Side-chain substitutions in a nanobody modelled against a DUF6894 family protein

The target was a DUF6894 family protein from Aureimonas sp. SK2, and the sequence used may represent one domain of it. Its site comprised a helical face, part of a strand and a neighboring loop, with many acidic side chains among the nonpolar ones.

Target sequence: MPRFFFHLFDGSEVVSDPEGMELAGLCEAKTEARADCRGFAVEELRSGRPFPIWSAVEICDGDGRVVHREWCRSLIPMTPIDHLRDPVAAEDAQRQAARGSRPGAGS

The starting binder was a 117-residue nanobody (VHH): EVQLVESGGGLVQTGGSLRLSCTASGSNVLFRRMGWYRQVPGTQYELVAGISMTGRIRYEDSVKGRFTISRDNAKNTLYLQMNSLKPEDTGMYYCAGRRIGQPDRSWGQGTQVTVSS

Backbone model:
Amino acid sequence: MPRFFFHLFDGSEVVSDPEGMELAGLCEAKTEARADCRGFAVEELRSGRPFPIWSAVEICDGDGRVVHREWCRSLIPMTPIDHLRDPVAAEDAQRQAARGSRPGAGS
Amino acid sequence: EVQLVESGGGLVQTGGSLRLSCTASGSNVLFRRMGWYRQVPGTQYELVAGISMTGRIRYEDSVKGRFTISRDNAKNTLYLQMNSLKPEDTGMYYCAGRRIGQPDRSWGQGTQVTVSS
Repeated sequence: MPRFFFHLFDGSEVVSDPEGMELAGLCEAKTEARADCRGFAVEELRSGRPFPIWSAVEICDGDGRVVHREWCRSLIPMTPIDHLRDPVAAEDAQRQAARGSRPGAGS
Repeated sequence: EVQLVESGGGLVQTGGSLRLSCTASGSNVLFRRMGWYRQVPGTQYELVAGISMTGRIRYEDSVKGRFTISRDNAKNTLYLQMNSLKPEDTGMYYCAGRRIGQPDRSWGQGTQVTVSS
């Protein structure tokens, strides 16, 4: 089985994973990286630090090639920043959608 | 800081069983990977059994079917049930794991397992 390495980019430096894990493929590696991101985010918040939006787990293969980055911010189901709602614009859009769609019967 | 404290080692006859425990203490500690390691005199540390944050389990080939790793997240405790022990299982057994964002493993003090003929 191929071996994958899970290096943590903490926003400024990379904390290496010298052991790695033997996994069937990249899909399984992404599952592990997402769990690592979650664990790191929990620890940052518990310690009184901000959610680590600029941190990621870098998945490297046995040749040292980065095959995927799992960003900690992906744990938050947010729109891309170019679609992040302006509070005023989003309120206006919500009102427009309510006028333009049929309200739920009786609601 | 985190401390890992092993217990459950001892002397047992061939074919016997032992259950090792490793309790993590400290505040909210998450280990990305934890495991049991052993050192036979004159050798390097070798992974005996490991468990990932997502529950993936690995065993060294020589212990498959005889040893079982498990954990109790509510007690922050890792277990190793060792059955059908053999003299070649004799060694110092360490609990170890790598915290999220830490480059080095945290190690316990070790617990001696001795299997007599």

Residues were numbered sequentially along each chain, not by an antibody convention. All structures and outcomes described here were computed, and no affinity was measured. Each variant was built from and compared with the parent, meaning the highest-ranked design up to that point.

In the starting model, binder CDR1 reached target G39 through L30, F6 and D36 through R32, and D17 and M21 through R33. CDR2 lay around target M21, E32 and A35. In CDR3, binder I100 rested on target G39 and F40, while R98, P103 and R105 faced the target loop from V15 to E19.

The first variant combined T to N at position 54 with P to E at position 103, and it ranked higher. In CDR2, N54 kept the threonine's hydrogen bond and packing with target E32 and also reached A35. In CDR3, the contact made by position 103 moved from target V15 to S16. Broader coverage of the helix or a polar neighbor for the serine could have helped, but this comparison did not separate the two. Both substitutions were carried forward.

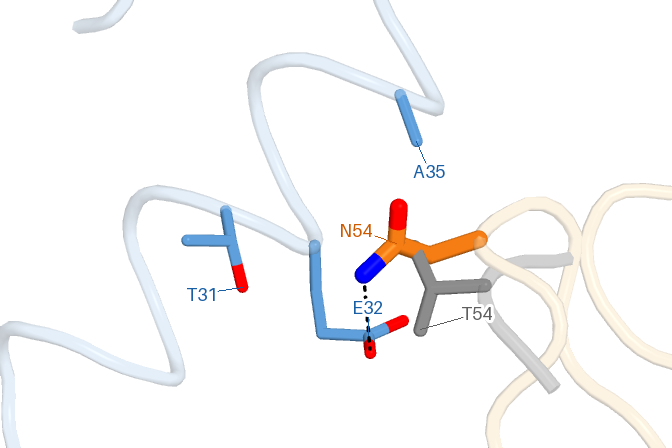
T to N at binder position 54 near target T31, E32 and A35, with the old side chain in gray, the new one in orange and target residues in blue. Here and below, any dashes link polar atoms that lie close in one sampled model; the text follows the consensus of the predictions, so the two can differ.

Substitution of I to V at position 100 was predicted to be deleterious. Valine still lay against target G39 and F40, but binder L30 lost its contact with G39. Glycine leaves an open patch on a helix for a partner's side chains to cover, and the removal of one carbon may have loosened the fit there. The parent kept I100.

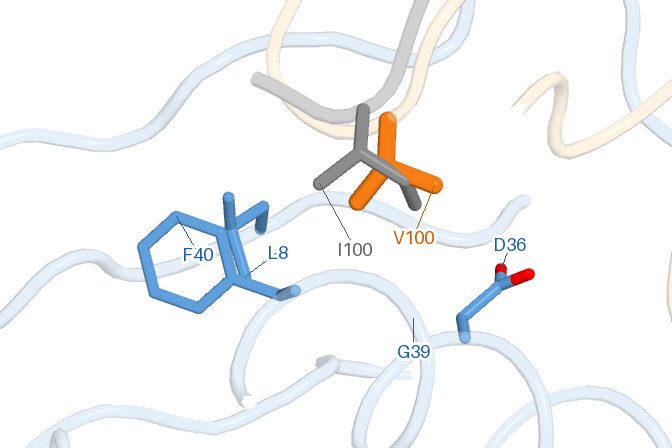
I to V at binder position 100, with target L8, D36, G39 and F40.

R to L at position 56, together with E to L at position 103, ranked far lower. No reliable binding arrangement was predicted. In the parent, R56 had formed a salt bridge with target E32 and touched L23, while E103 lay against S16. Each leucine put a hydrocarbon next to a polar target group, a plausible cost at either position. Neither was retained.

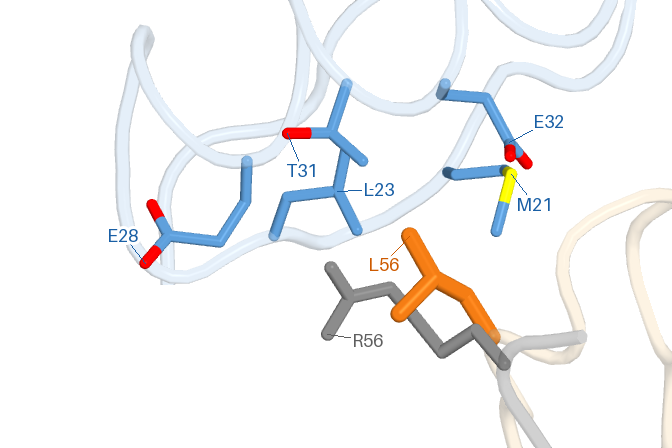
R to L at binder position 56, with target M21, L23, E28, T31 and E32.

Changing N to W at position 54 was computed to be strongly unfavorable, and the binder could no longer be placed with confidence. The asparagine had sat against target E32 and A35 and was hydrogen-bonded to the glutamate. A large, rigid indole probably could not be accommodated so close to the helix. N54 remained.

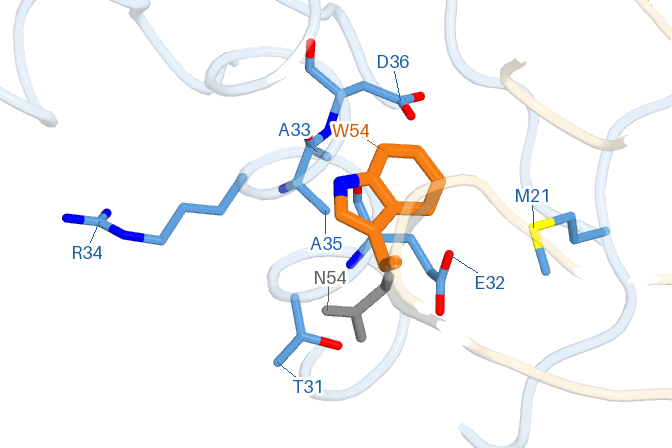
N to W at binder position 54, laid onto the parent's pose beside target T31, E32, A35 and D36.

The next variant carried M to L at position 53 and R to I at position 98, and was predicted to be beneficial. M53 had rested on target A35 and G39, whereas L53 only grazed these and D36. R98 had contacted target P18 and formed a salt bridge with E19, whereas I98 made no consistent contact. These losses did not explain the gain, although they suggested that the salt bridge from position 98 was dispensable. The variant became the parent.

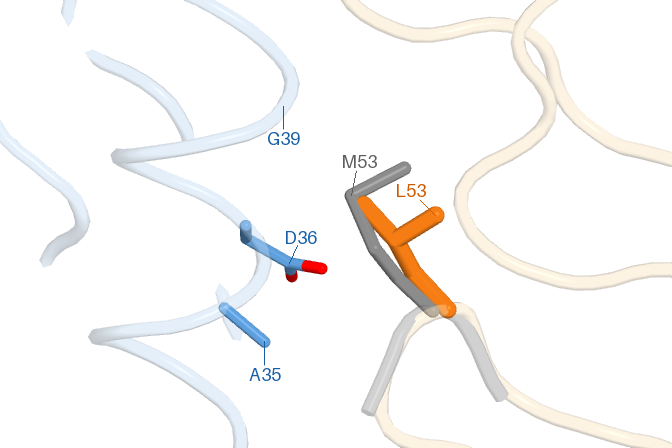
M to L at binder position 53, with target A35, D36 and G39.

Reverting E to P at position 103 gave a variant that ranked lower. The contact shifted from target S16 back to V15. This single change supported a contribution from the glutamate, perhaps because a flexible, polar residue suited this stretch of the target better than a ring that restricts the CDR3 backbone. E103 was kept.

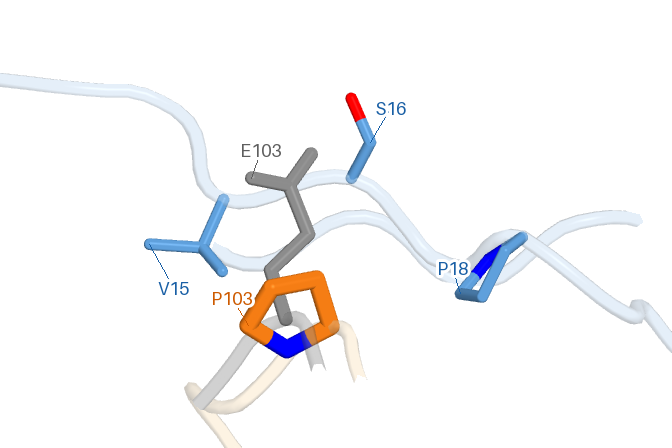
E to P at binder position 103, with target V15, S16 and P18.

N to I at position 28, paired with N to T at position 54, was predicted to be strongly deleterious. N28 in CDR1 had touched target E43, but isoleucine found no lasting partner, and binder L30 lost its contact with G39. T54 preserved the hydrogen bond to target E32 while touching T31 instead of A35. Weaker contact along the helix was a possible cause, though the cost could not be divided between the substitutions. Both were discarded.

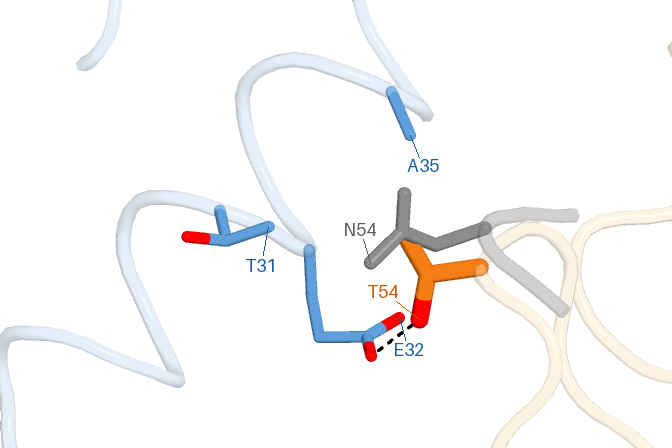
N to T at binder position 54, with target T31, E32 and A35.

A variant with N to D at position 28 and R to S at position 56 ranked much lower. It had no dependable modelled pose. Aspartate introduced a negative charge where N28 had met target E43, which may have been repulsive. Serine removed the long R56 side chain, which had spanned target M21, L23 and E28 and paired with E32. Either change could have been responsible, and the parent was unchanged.

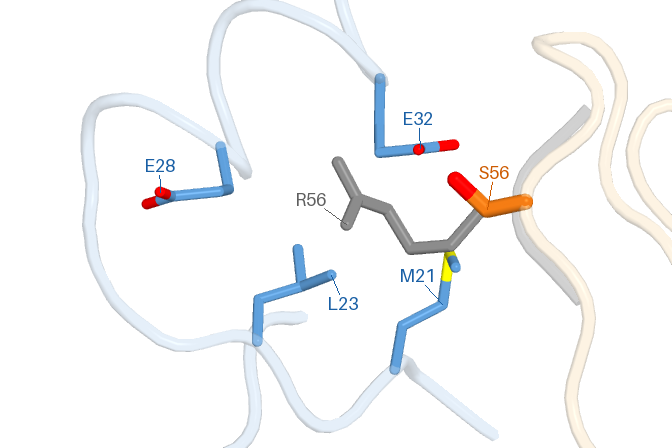
R to S at binder position 56, overlaid on the parent's pose with target M21, L23, E28 and E32.

R to Y at position 33 was computed to be highly unfavorable, leaving the placement of the binder uncertain. In the parent, R33 formed salt bridges with target D17 and E19 and lay against M21. Tyrosine can donate a hydrogen bond, but it offers no positive charge to an acidic loop, which probably accounted for the loss. The arginine stayed.

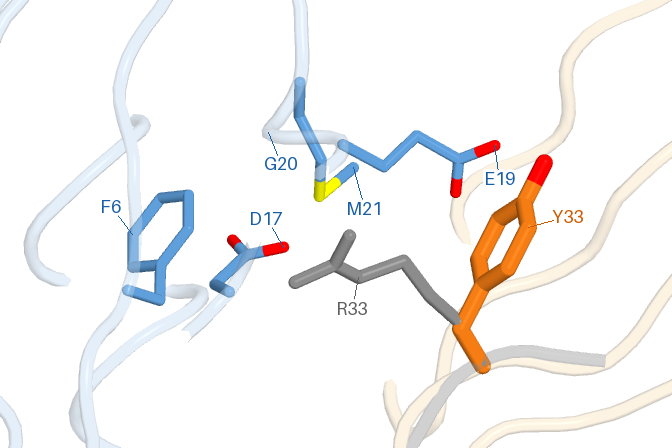
R to Y at binder position 33, laid onto the parent's pose near target F6, D17, E19 and M21.

With R to N at position 105, the design ranked far below the parent and yielded no convincing complex. R105 had formed a salt bridge with target E19, and asparagine is both shorter and uncharged. The contrast with position 98 suggested that arginines contacting the same glutamate need not be equally important, although R105 may have mattered more once R98 was gone. R105 was retained.

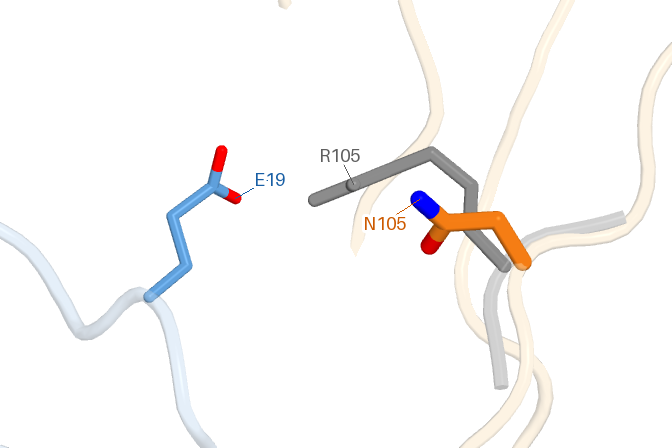
R to N at binder position 105, overlaid on the parent's pose with target E19.

Substitution of R to F at position 33 was predicted to be severely deleterious, again without a well-defined pose. Phenylalanine might in principle have packed against target M21, but it could not replace the pairing with D17 and E19. Together with the tyrosine result, this implied that an aromatic surface was a poor exchange for the charge. R33 remained in the parent.

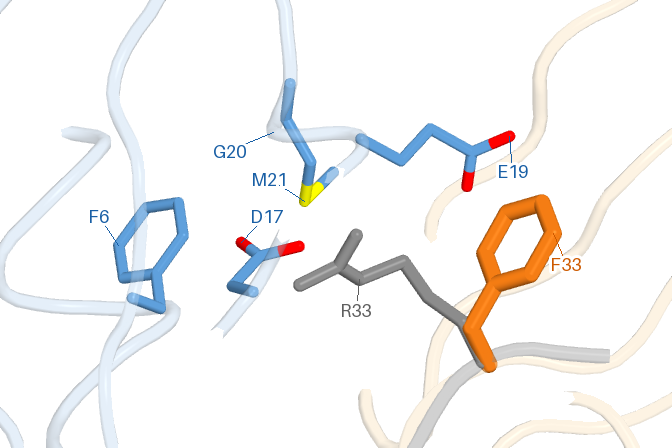
R to F at binder position 33, laid onto the parent's pose beside target F6, D17, E19 and M21.

R to T at position 56 was computed to be favorable. Threonine gave up the contacts with target L23 and E28, kept the one with M21, and replaced the salt bridge to E32 with a hydrogen bond. A positive charge was therefore not required here. The hydroxyl and methyl groups may have suited the adjacent glutamate and methionine, respectively. Leucine and serine each lack one side of that polar and nonpolar combination, but both had been tested only alongside other substitutions. T56 was carried forward.

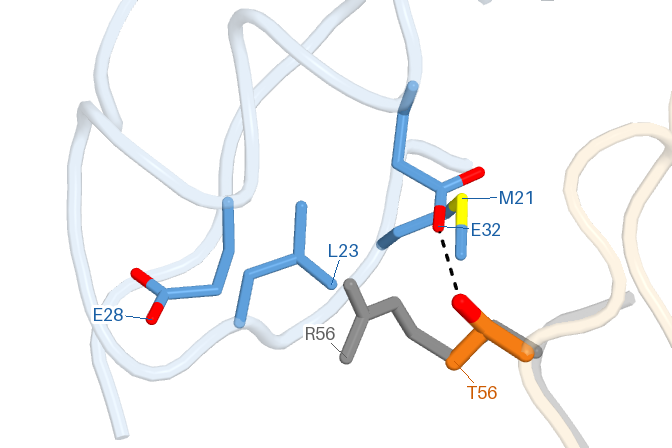
R to T at binder position 56, with target M21, L23, E28 and E32.

The variant with L to V at position 30 ranked higher and became the parent. Leucine had contacted only target G39, whereas valine also touched V42 and E43 and made a backbone hydrogen bond to E43. Nearby, binder N28 moved from target E43 to R46, binder S27 lost a backbone hydrogen bond to R46, and binder R99 gained a salt bridge with E43. The shorter, branched side chain appeared to let CDR1 settle more snugly against the helix.

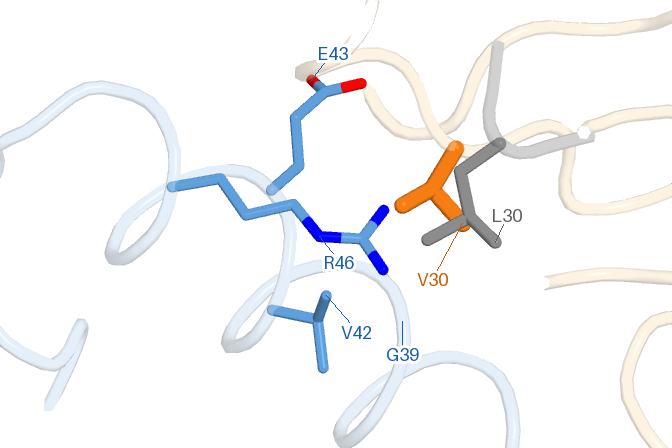
L to V at binder position 30, with target G39, V42, E43 and R46.

Combining R to G at position 33 with R to N at position 58 was predicted to be highly deleterious. The model did not settle on a credible arrangement. R58 had lain near the like charge of target R3, so a neutral residue might have relieved repulsion, but glycine removed the R33 salt bridge to target D17 and its packing on M21. The earlier results at position 33 made that loss the likelier cause and left the effect of N58 unknown. Neither substitution was adopted.

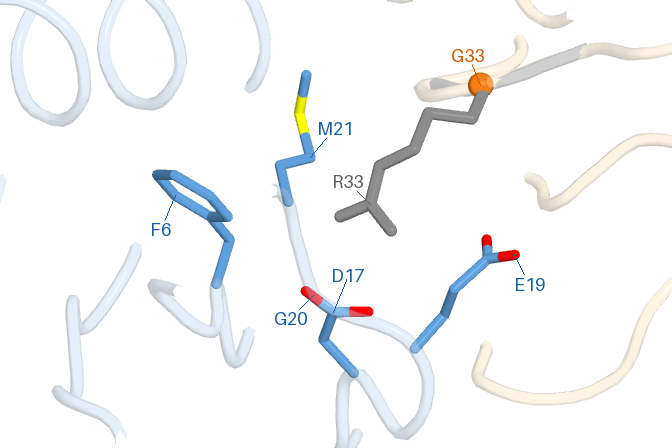
R to G at binder position 33, overlaid on the parent's pose with target F6, D17, E19 and M21.

R to K at position 32, accompanied by L to F at position 53, ranked far lower, with no trustworthy placement on the target. R32 had packed against target F6 and D36, hydrogen-bonded to the F6 backbone and formed a salt bridge with D36. Lysine preserves the charge but lacks the flat guanidinium group that can engage several partners at once. Phenylalanine may also have crowded the helix where L53 lightly brushed target A35, D36 and G39. The effects were not separable, and the parent stood.

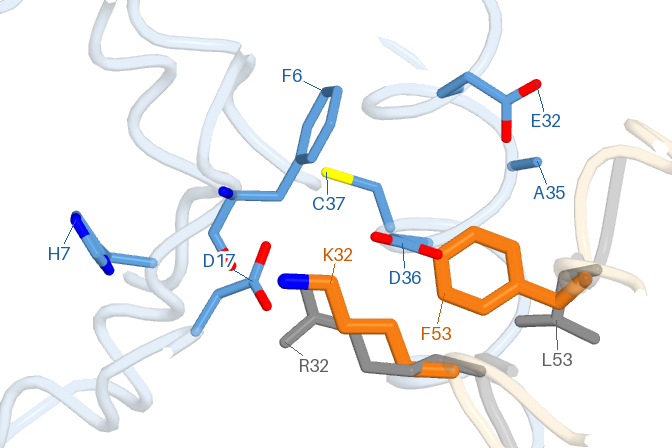
R to K at binder position 32 and L to F at position 53, laid onto the parent's pose near target F6, E32, A35 and D36.

I to Y at position 100 was computed to be strongly unfavorable. Isoleucine had covered target D36, G39, F40 and E43. Tyrosine added a hydrogen bond to D36 but no longer touched E43, and binder V30 lost its contacts with G39 and E43. The ring may have displaced CDR1 from the helix. Since valine had also ranked lower and disturbed position 30, the two binder positions appeared to share a closely fitted surface. I100 was kept.

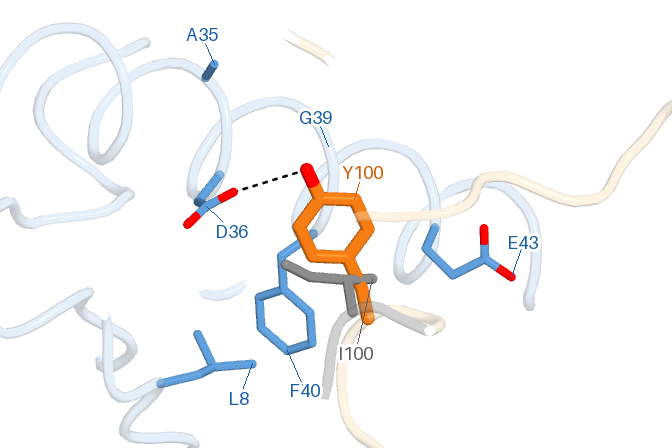
I to Y at binder position 100, with target D36, G39, F40 and E43.

The best design overall was the variant that introduced V30, which also carried L53, N54, T56, I98 and E103. It ranked far higher than the starting nanobody, and its interface was predicted with confidence.

Final sequence: EVQLVESGGGLVQTGGSLRLSCTASGSNVVFRRMGWYRQVPGTQYELVAGISLNGTIRYEDSVKGRFTISRDNAKNTLYLQMNSLKPEDTGMYYCAGIRIGQEDRSWGQGTQVTVSS

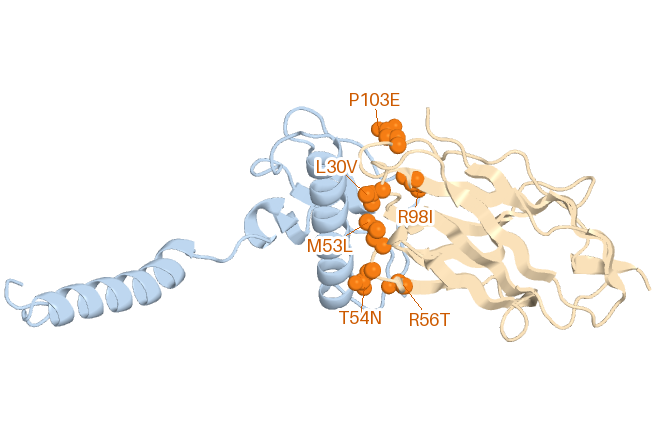
The whole final complex, with the target in pale blue, the binder in pale orange and side chains that differ from the start as orange spheres.

Taken together, the predictions favored binder arginines at positions 33 and 105, facing target D17 and E19. R32 bridged target F6 and D36 and R99 paired with E43, although neither was tested alone. On the helix around target G39, the preferred cover was aliphatic and closely sized, with valine at binder position 30 and isoleucine at 100. Near target M21, E32 and A35, the predictions favored compact polar residues, N54 and T56, alongside the untested S52. Glutamate was preferred to proline at binder position 103, where it touched target V15 and S16 and hydrogen-bonded to the S16 backbone in the final model. The changes to avoid, by the same predictions, were removal of the charge at binder position 33 or 105, large aromatic rings at 54 or 100, and shortening of I100. Positive charge was not favored everywhere on this acidic site, since the best design had given up the arginines at positions 56 and 98.